The target, a head-tail adaptor protein from Pediococcus: MKGINYSRLDFKIELGNQELTNKVNPNTGERVSDFVAKRKIWAAQWSFTVNQNLSLQGLGIKNAVGFVIRHKSLIEQYTYVKYGSELYRIQNIDVDDGSQSNGFDLITCTKEVINHA

The starting antibody Fv: VH: QVQLVQSGAEVKKPGSSVKVSCKASGGTFRNYAISWVRQAPGQGLEWMGGILLYLEATNYAQKFQGRVTITADESTSTAYMELSSLRSEDTAVYYCARHNGPFGPRGASGGFDLGIWGQGTTVTVSS VL: QSALTQPASVSASPGQSITISCTGTSSDIGRLNLVSWYQQHPGKAPKLLIFDVNQRPSGVSHRFSGSKSGNTASLTISGLQAEDEADYYCASSTFTMRQVFGTGTKVTVL

Computed backbone of the complex, before any changes:
């Protein structure tokens, strides 16, 4: 009957995208793309089993990291999660199709290795 | 050995509600998820919703959204499913089932298959 | 969400092998390897036979095996026995507990 116990979603993550910033690369003069947070939400970590990781590997997702959040609408527009100093690429979001209740979403990510081209 | 024992059969009138209980014995209750699945006479299995006990959070099938409420009482190791605004089409056997694998403080570490089933509760909705 | 498609019935003689298909879409069977199979005898609760496409729970006979190709999962029962006469359901799961069950297959042992 009580509301959901947010203490069990015990850390925050940031959802957002890579966007051009006002920062400029001093060597090239070009604007730098960087992560720009759009939402900050409570989460819990999701640990995938070996079989679940093999299933995800079949979809091209290696070394997956999961974040469980309360269902939020319009999160599919974000492509990155930031947690602490780490940046994660969103590979998939399992959302409750058509539900707006107290459902959960699972954000499946991989740790981002940022390479300069 | 973990067992799920459900409450007894119910006969209900249209427009009323039913609340079915599902008591778990053996093992840690809080670290698991419980789903409710129904089966109308001569029909297949239909998932209604579930509760992830560690996070105290529920997901419902869209068909039942607004009519079903799934709750749990950790102190008695009992899950509940309440279905309101009953219709004759809600006549079915209602099963609780526990998902395999614990859903502990570090998230899910097991499967999402339904490994342990209750015996079923027959609910008959008739005028 | 539409149910996964299974044949309505399959029959064979004792000792033979049968295969039950379970066809979904790229959004369910074809998306994740979270496919399960359940056996249900008349008047009884379902029993888990196969999880994660091809894994058997402890205590389930090696005569039951599972596989998946594309959007179709399969359950094979080898060495068919009289007690295998039951209804069989596949299911596709998500990481958010959601289950989509198949239409069910009645297996008859001749």
């Amino acid at each position: 009957m009580k509301g959901i116990n947010y203490s069990r979603l015990d850390f925050k993550i940031e959802l957002g995208n890579q966007e051009l910033t006002n920062k400029v690369n001093p060597n090239t003069g070009e604007r730098v793309s960087d992560f720009v947070a759009k939402r900050k939400i409570w989460a819990a970590q999701w640990s995938f089993t070996v079989n679940q990781n093999l299933s995800l590997q079949g979809l091209g997702i290696k070394n997956a990291v999961g974040f469980v959040i309360r269902h939020k609408s319009l999160i599919e527009q974000y492509t990155y999660v930031k947690y602490g100093s780490e940046l994660y690429r969103i590979q998939n979001i399992d959302v409750d199709d058509g539900s707006q209740s107290n459902g959960f979403d699972l954000i499946t990510c991989t740790k981002e290795v940022i390479n300069h081209a | 050995q973990v067992q799920l024992v459900q409450s007894g059969a119910e006969v209900k009138k249209p427009g009323s509600s039913v609340k079915v209980s599902c008591k778990a014995s053996g093992g840690t209750f809080r670290n698991y998820a419980i789903s409710w699945v129904r089966q109308a006479p001569g029909q297949g299995l239909e998932w209604m919703g579930g509760i992830l006990l560690y996070l105290e959070a529920t997901n419902y099938a869209q068909k039942f959204q607004g009519r079903v409420t799934i709750t749990a009482d950790e102190s008695t190791s009992t899950a509940y499913m309440e279905l309101s605004s009953l219709r004759s089409e809600d006549t079915a056997v209602y099963y609780c089932a526990r998902h395999n694998g614990p859903f502990g403080p570090r998230g899910a570490s097991g499967g999402f298959d339904l490994g342990i089933w209750g015996q079923g509760t027959t609910v008959t909705v008739s005028s | 969400q539409s149910a996964l498609t299974q044949p309505a019935s399959v029959s064979a003689s004792p000792g033979q092998s049968i295969t039950i298909s379970c066809t979904g879409t790229s959004s369910d069977i074809g998306r994740l390897n979270l496919v399960s199979w359940y056996q249900q005898h008349p008047g009884k609760a379902p029993k888990l036979l196969i999880f994660d496409v091809n894994q058997r729970p402890s205590g389930v006979s090696h005569r039951f095996s599972g596989s998946k190709s594309g959007n179709t999962a399969s359950l094979t029962i080898s060495g068919l026995q009289a007690e295998d006469e039951a209804d069989y359901y596949c299911a596709s799961s998500t990481f958010t507990m959601r289950q989509v069950f198949g239409t069910g297959t009645k297996v008859t042992v001749l």

Residues are numbered sequentially along each chain, without an antibody numbering scheme. The site combined the target's hydrophobic Leu9, Trp46, Phe48, Phe104 and Leu106 with charged Arg8, Asp94 and Asp96, and a helix bearing Asn51, Gln52 and Ser55. At the start, CDR-H2 lay against Arg8, Leu9 and Phe104, CDR-H3 covered Trp46, and the light chain met the helix and the aspartates. All structures and binding effects described here were computed by structure prediction, and none was measured.

Round 1 made the heavy swaps L55F and G111R, and predicted affinity increased. Heavy Leu55 had rested against target Arg8, Leu9 and Phe104, whereas Phe55 met Leu9 and Ala44, suggesting that the ring reached a different part of this hydrophobic patch. Heavy residue 111 only grazed target Gln52 before and after, while light Phe95 gained contact with target Leu56. Both swaps entered the baseline, the best design so far.

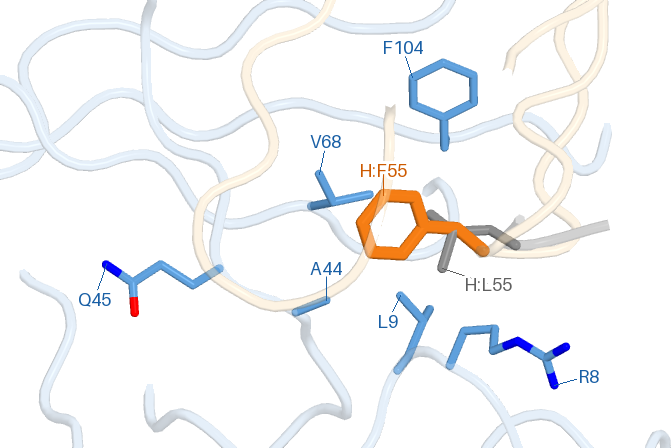
Heavy L55F beside target Arg8, Leu9, Ala44 and Phe104, with the old side chain gray, the new one orange and target residues blue. These views use one predicted model apiece and draw its polar contacts as dashes; a bond that most other predictions lack is treated as absent in the text.

In round 2, heavy A57L with heavy R106P was strongly favored by the calculation. Heavy Leu57, like the alanine before it, lay against target Phe104, and its larger side chain may have buried more of that ring. Heavy residue 106 in CDR-H3 had no consistent contact in either form, though proline could have stiffened the loop. The backbone of heavy framework Val68 also gained a hydrogen bond to target Gln100. Both swaps were kept, their separate contributions unknown.

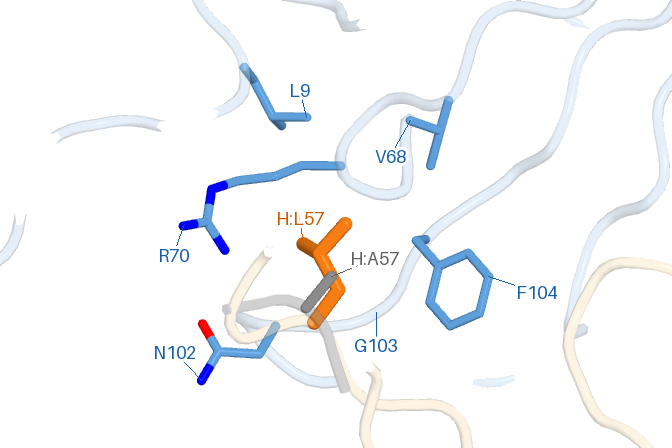
Heavy A57L among target Leu9, Val68, Arg70 and Phe104.

Round 3 paired heavy N59Y with light D52S, and predicted binding was greatly reduced. Heavy Asn59 had touched target Asp96 and Phe104 and hydrogen-bonded to the latter's backbone; tyrosine retained only the packing against Phe104. The shorter light Ser52 lost the hydrogen bond that aspartate had made to target Asn51. Either polar loss could have mattered, and the baseline stood.

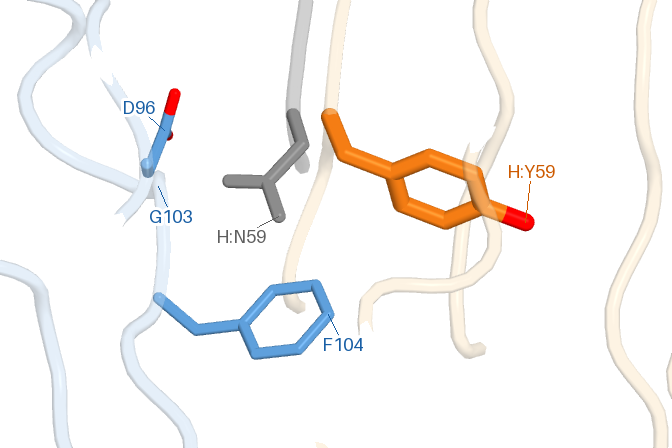
Heavy N59Y with target Asp96, Gly103 and Phe104.

Light F95Y, tried alone in round 4, was predicted to be deleterious. Light Phe95 in CDR-L3 had nestled among target Phe48, Gln52, Leu56, Asp94 and Leu106. Tyrosine kept all but Leu56, and hydrogen bonds elsewhere to target Asn51 and Gln100 disappeared, although one formed to Ser55. The added hydroxyl probably fitted this largely hydrophobic pocket poorly, and the swap was dropped.

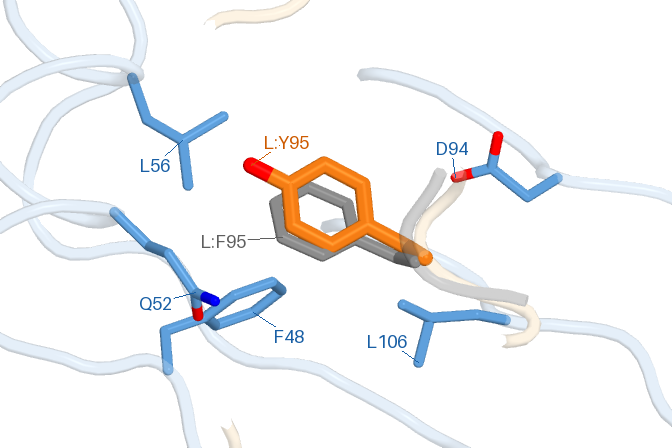
Light F95Y among target Phe48, Gln52, Leu56, Asp94 and Leu106.

Round 5 combined heavy F55L and S109D, which were predicted to diminish binding sharply. In the baseline, heavy Phe55 contacted target Arg8, Leu9, Ala44 and Val68, and leucine no longer reached Ala44. Heavy Ser109 had brushed target Ser47 and Thr49, while aspartate brushed only Thr49, adding a charge with no evident partner. A backbone hydrogen bond between heavy Thr58 and target Asn102 was also lost. Neither swap was kept.

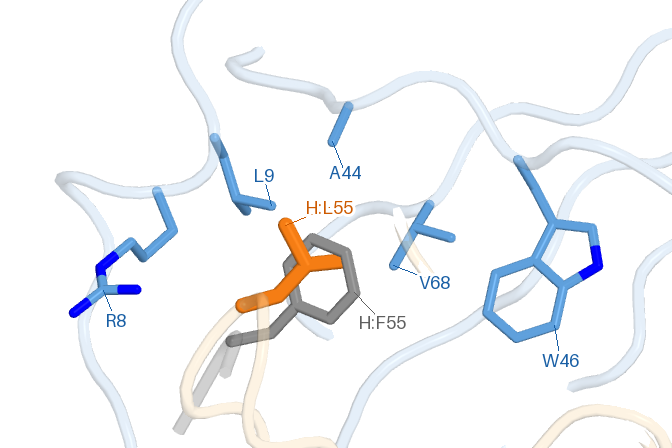
Heavy F55L near target Arg8, Leu9, Ala44 and Val68.

With heavy L52V, L57A, H99G and A108S in round 6, predicted affinity decreased steeply. Heavy Leu52 and Leu57 had both pressed against target Phe104, whereas heavy His99 had no stable contact and heavy Ala108 only skimmed target Ser47. The variant could not be placed reliably on the target and was discarded. Shortening both leucines was a plausible cause, though the CDR-H3 swaps could also have contributed.

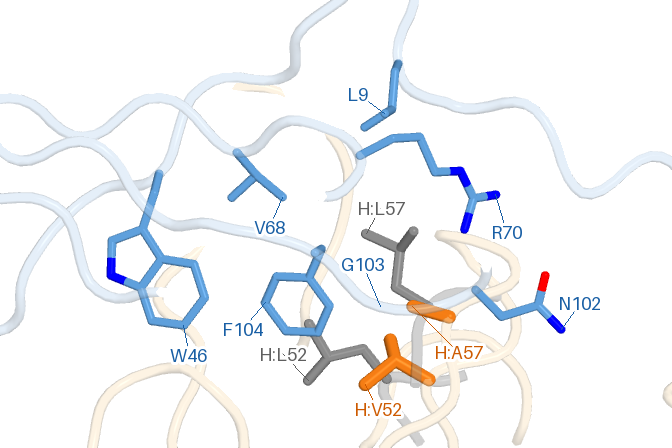
Heavy L57A and L52V with target Leu9, Trp46, Val68 and Phe104.

Round 7 tested heavy F55L by itself, and the calculation strongly disfavored it. Where phenylalanine had spanned target Arg8, Leu9, Ala44 and Val68, leucine gave no dependable binding geometry. This isolated the value of the ring in this baseline and suggested that F55L was enough to explain the decline in round 5. Heavy Phe55 stayed.

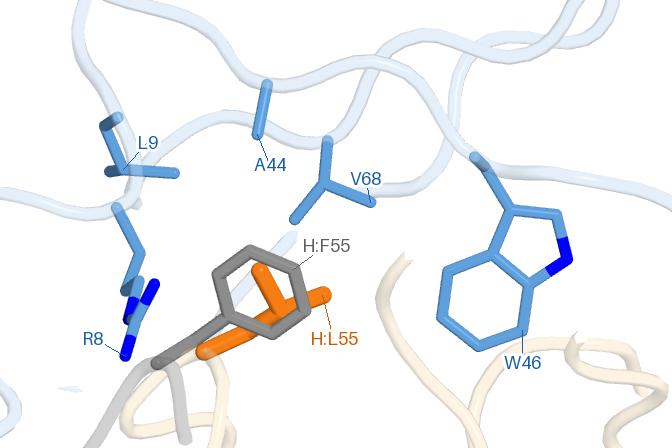
Heavy F55L beside target Arg8, Leu9, Ala44, Trp46 and Val68.

Round 8 brought together heavy S109L and light F95I, T96Y and M97I, a set predicted to be highly deleterious. In the baseline, light Phe95 filled the pocket by target Phe48, light Thr96 met target Asp94, Phe104 and Asp105, and light Met97 also touched Phe104. Heavy Ser109 was peripheral. The new complex was too uncertain to read, but reshaping three adjacent CDR-L3 residues may have spoiled the loop's fit. The baseline was retained.

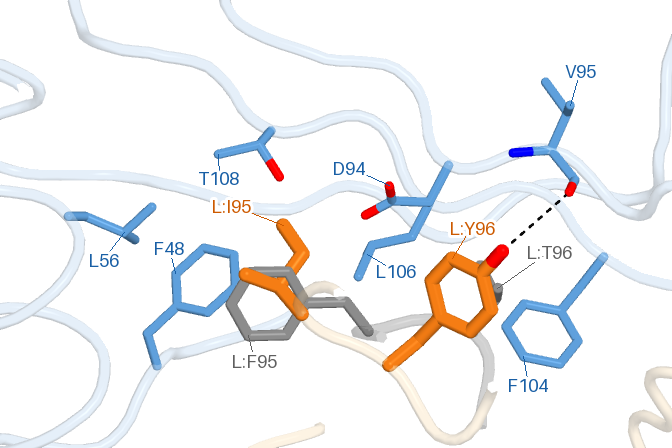
Light F95I and T96Y with target Phe48, Leu56, Asp94, Phe104 and Leu106.

In round 9, heavy F55L and L57A greatly reduced predicted binding. Both restored smaller starting residues where CDR-H2 had covered target Leu9, Ala44, Val68 and Phe104, and no trustworthy arrangement emerged. Because F55L alone had a similar outcome, this said little about heavy position 57. Both swaps were set aside.

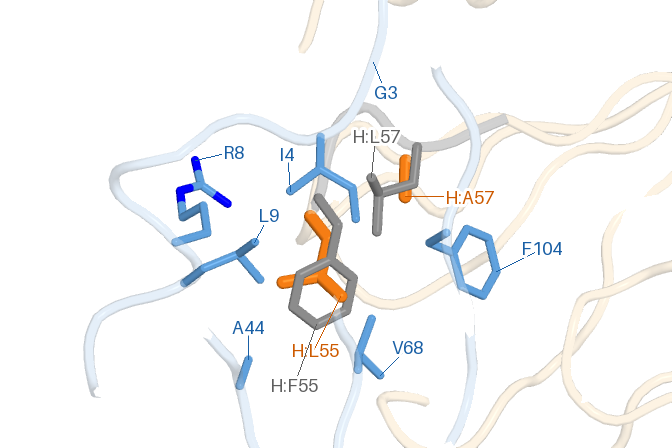
Heavy F55L and L57A near target Arg8, Leu9, Ala44 and Phe104.

Heavy E56G, the only swap in round 10, was predicted to boost binding. Heavy Glu56 had formed a salt bridge with target Arg8 in the starting design, but by now only grazed Asn5, Arg8, Arg70 and Asn102. Glycine lightly touched target Gly3, Ile4 and Asn102, and heavy Ser109 settled against target Thr49. Removing a little-used charge or freeing the backbone may have helped. The hydrogen bond from heavy Val68 to target Gln100 vanished, so it appeared dispensable. Gly56 joined the baseline.

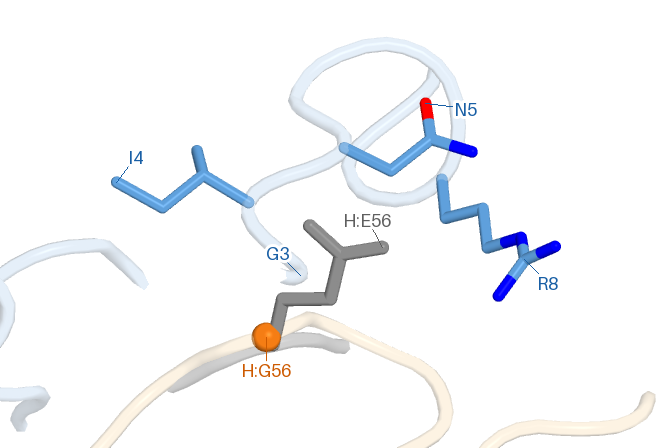
Heavy E56G beside target Gly3, Ile4, Asn5 and Arg8.

Round 11 introduced light F95G and R98E, and predicted affinity decreased markedly. Glycine removed the side chain lying between target Phe48 and Leu106, while glutamate reversed the charge that had paired with target Asp96. An empty pocket and repulsion were both plausible, but the variant had no reliable placement in which to check either. It was not carried forward.

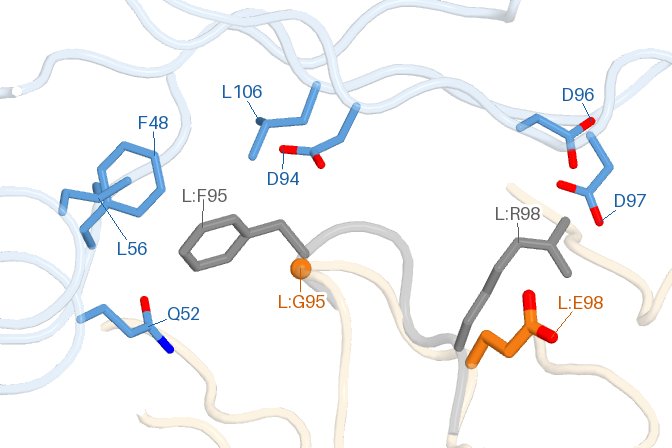
Light F95G and R98E, laid onto the earlier design's pose, with target Phe48, Asp96, Asp97 and Leu106.

After light I29V in round 12, predicted binding was essentially unchanged. Neither isoleucine nor valine at this CDR-L1 position made lasting contact with the target, consistent with the neutral result. The baseline remained as it was.

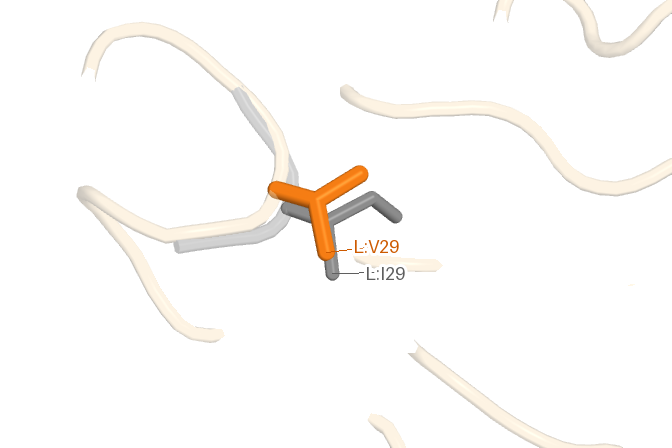
Light I29V, with no target residue close enough to be drawn.

Round 13 joined heavy Y54D and N59H to light D52N and F95Y, and was heavily disfavored by the calculation. Heavy Tyr54 had lain against target Arg8, heavy Asn59 and light Asp52 had hydrogen-bonded to target Phe104 and Asn51 respectively, and light Phe95 had occupied its pocket. The new contacts could not be assigned with confidence. F95Y had been unfavorable alone, but its share here was unknown, and all four swaps were dropped.

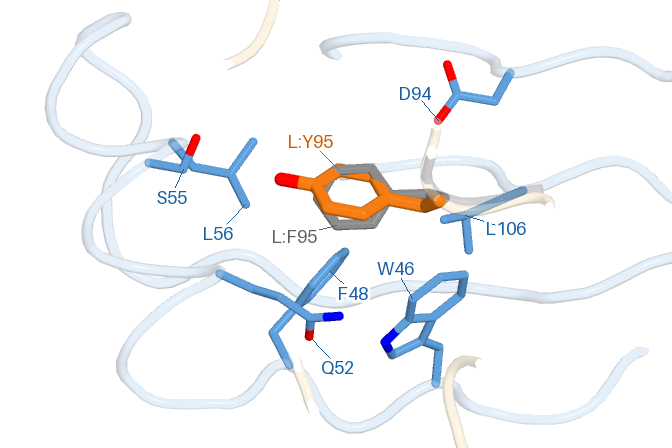
Light F95Y with target Trp46, Phe48, Gln52, Leu56 and Leu106.

In round 14, heavy G110M and F112V came with light I29V and F95L, and predicted binding was improved. Heavy Met110 preserved the backbone hydrogen bond to target Gln52 and took over the packing against Trp46 from heavy Phe112, whose replacement merely brushed Gln52. Light Leu95 held target Phe48, Gln52 and Leu106 but released Leu56 and Asp94, and light Val29 still made no steady contact. Elsewhere, light Leu32 gained target Ser55 and Leu59, and heavy Thr58 added a hydrogen bond to target Asn102, while heavy Asn59 lost its bond to Phe104. No single swap could be credited, and all four were kept.

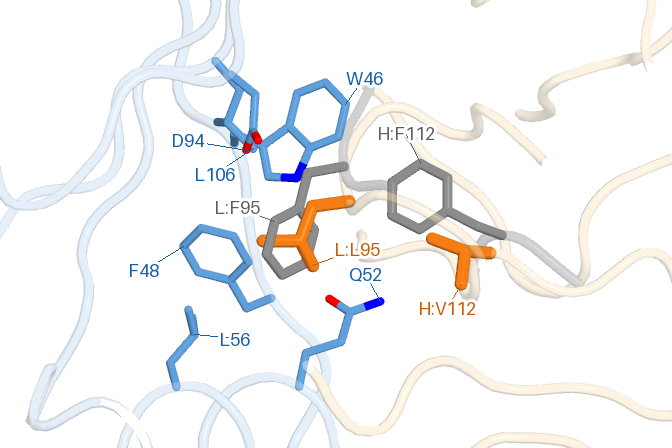
Light F95L and heavy F112V among target Trp46, Phe48, Gln52 and Leu106.

The round 14 design was the best overall, with a confidently modelled interface and predicted binding far better than at the start: VH: QVQLVQSGAEVKKPGSSVKVSCKASGGTFRNYAISWVRQAPGQGLEWMGGILLYFGLTNYAQKFQGRVTITADESTSTAYMELSSLRSEDTAVYYCARHNGPFGPPGASMRVDLGIWGQGTTVTVSS VL: QSALTQPASVSASPGQSITISCTGTSSDVGRLNLVSWYQQHPGKAPKLLIFDVNQRPSGVSHRFSGSKSGNTASLTISGLQAEDEADYYCASSTLTMRQVFGTGTKVTVL

It carried heavy L55F, E56G, A57L, R106P, G110M, G111R and F112V, together with light I29V and F95L.

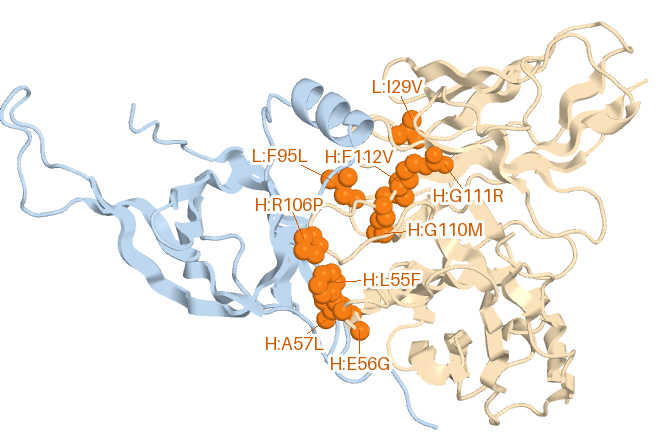
The whole final complex, with the target pale blue, the binder pale orange and side chains that differ from the start as orange spheres.

Against this target, the predictions favored a hydrophobic CDR-H2. The clearest preference was for phenylalanine at heavy 55, over target Leu9, Ala44 and Val68, with glycine beside it at heavy 56. Leucines at heavy 52 and 57 covered target Phe104, and heavy Phe103 and Met110 covered Trp46, though none of these was tested alone. Light 95 suited a nonpolar side chain, either phenylalanine or, alongside other swaps, leucine. Around this core, the best design paired heavy Thr58 with target Asn102, the heavy 110 backbone with target Gln52, light Asp52 with target Asn51, and light Arg98 with target Asp96 and Asp97. The calculations argued directly against leucine at heavy 55 and tyrosine at light 95. On the weaker evidence of combined swaps, they also discouraged shrinking the side chains around target Phe104, replacing heavy Asn59 or light Asp52, emptying the light 95 pocket, and placing a negative charge opposite target Asp96.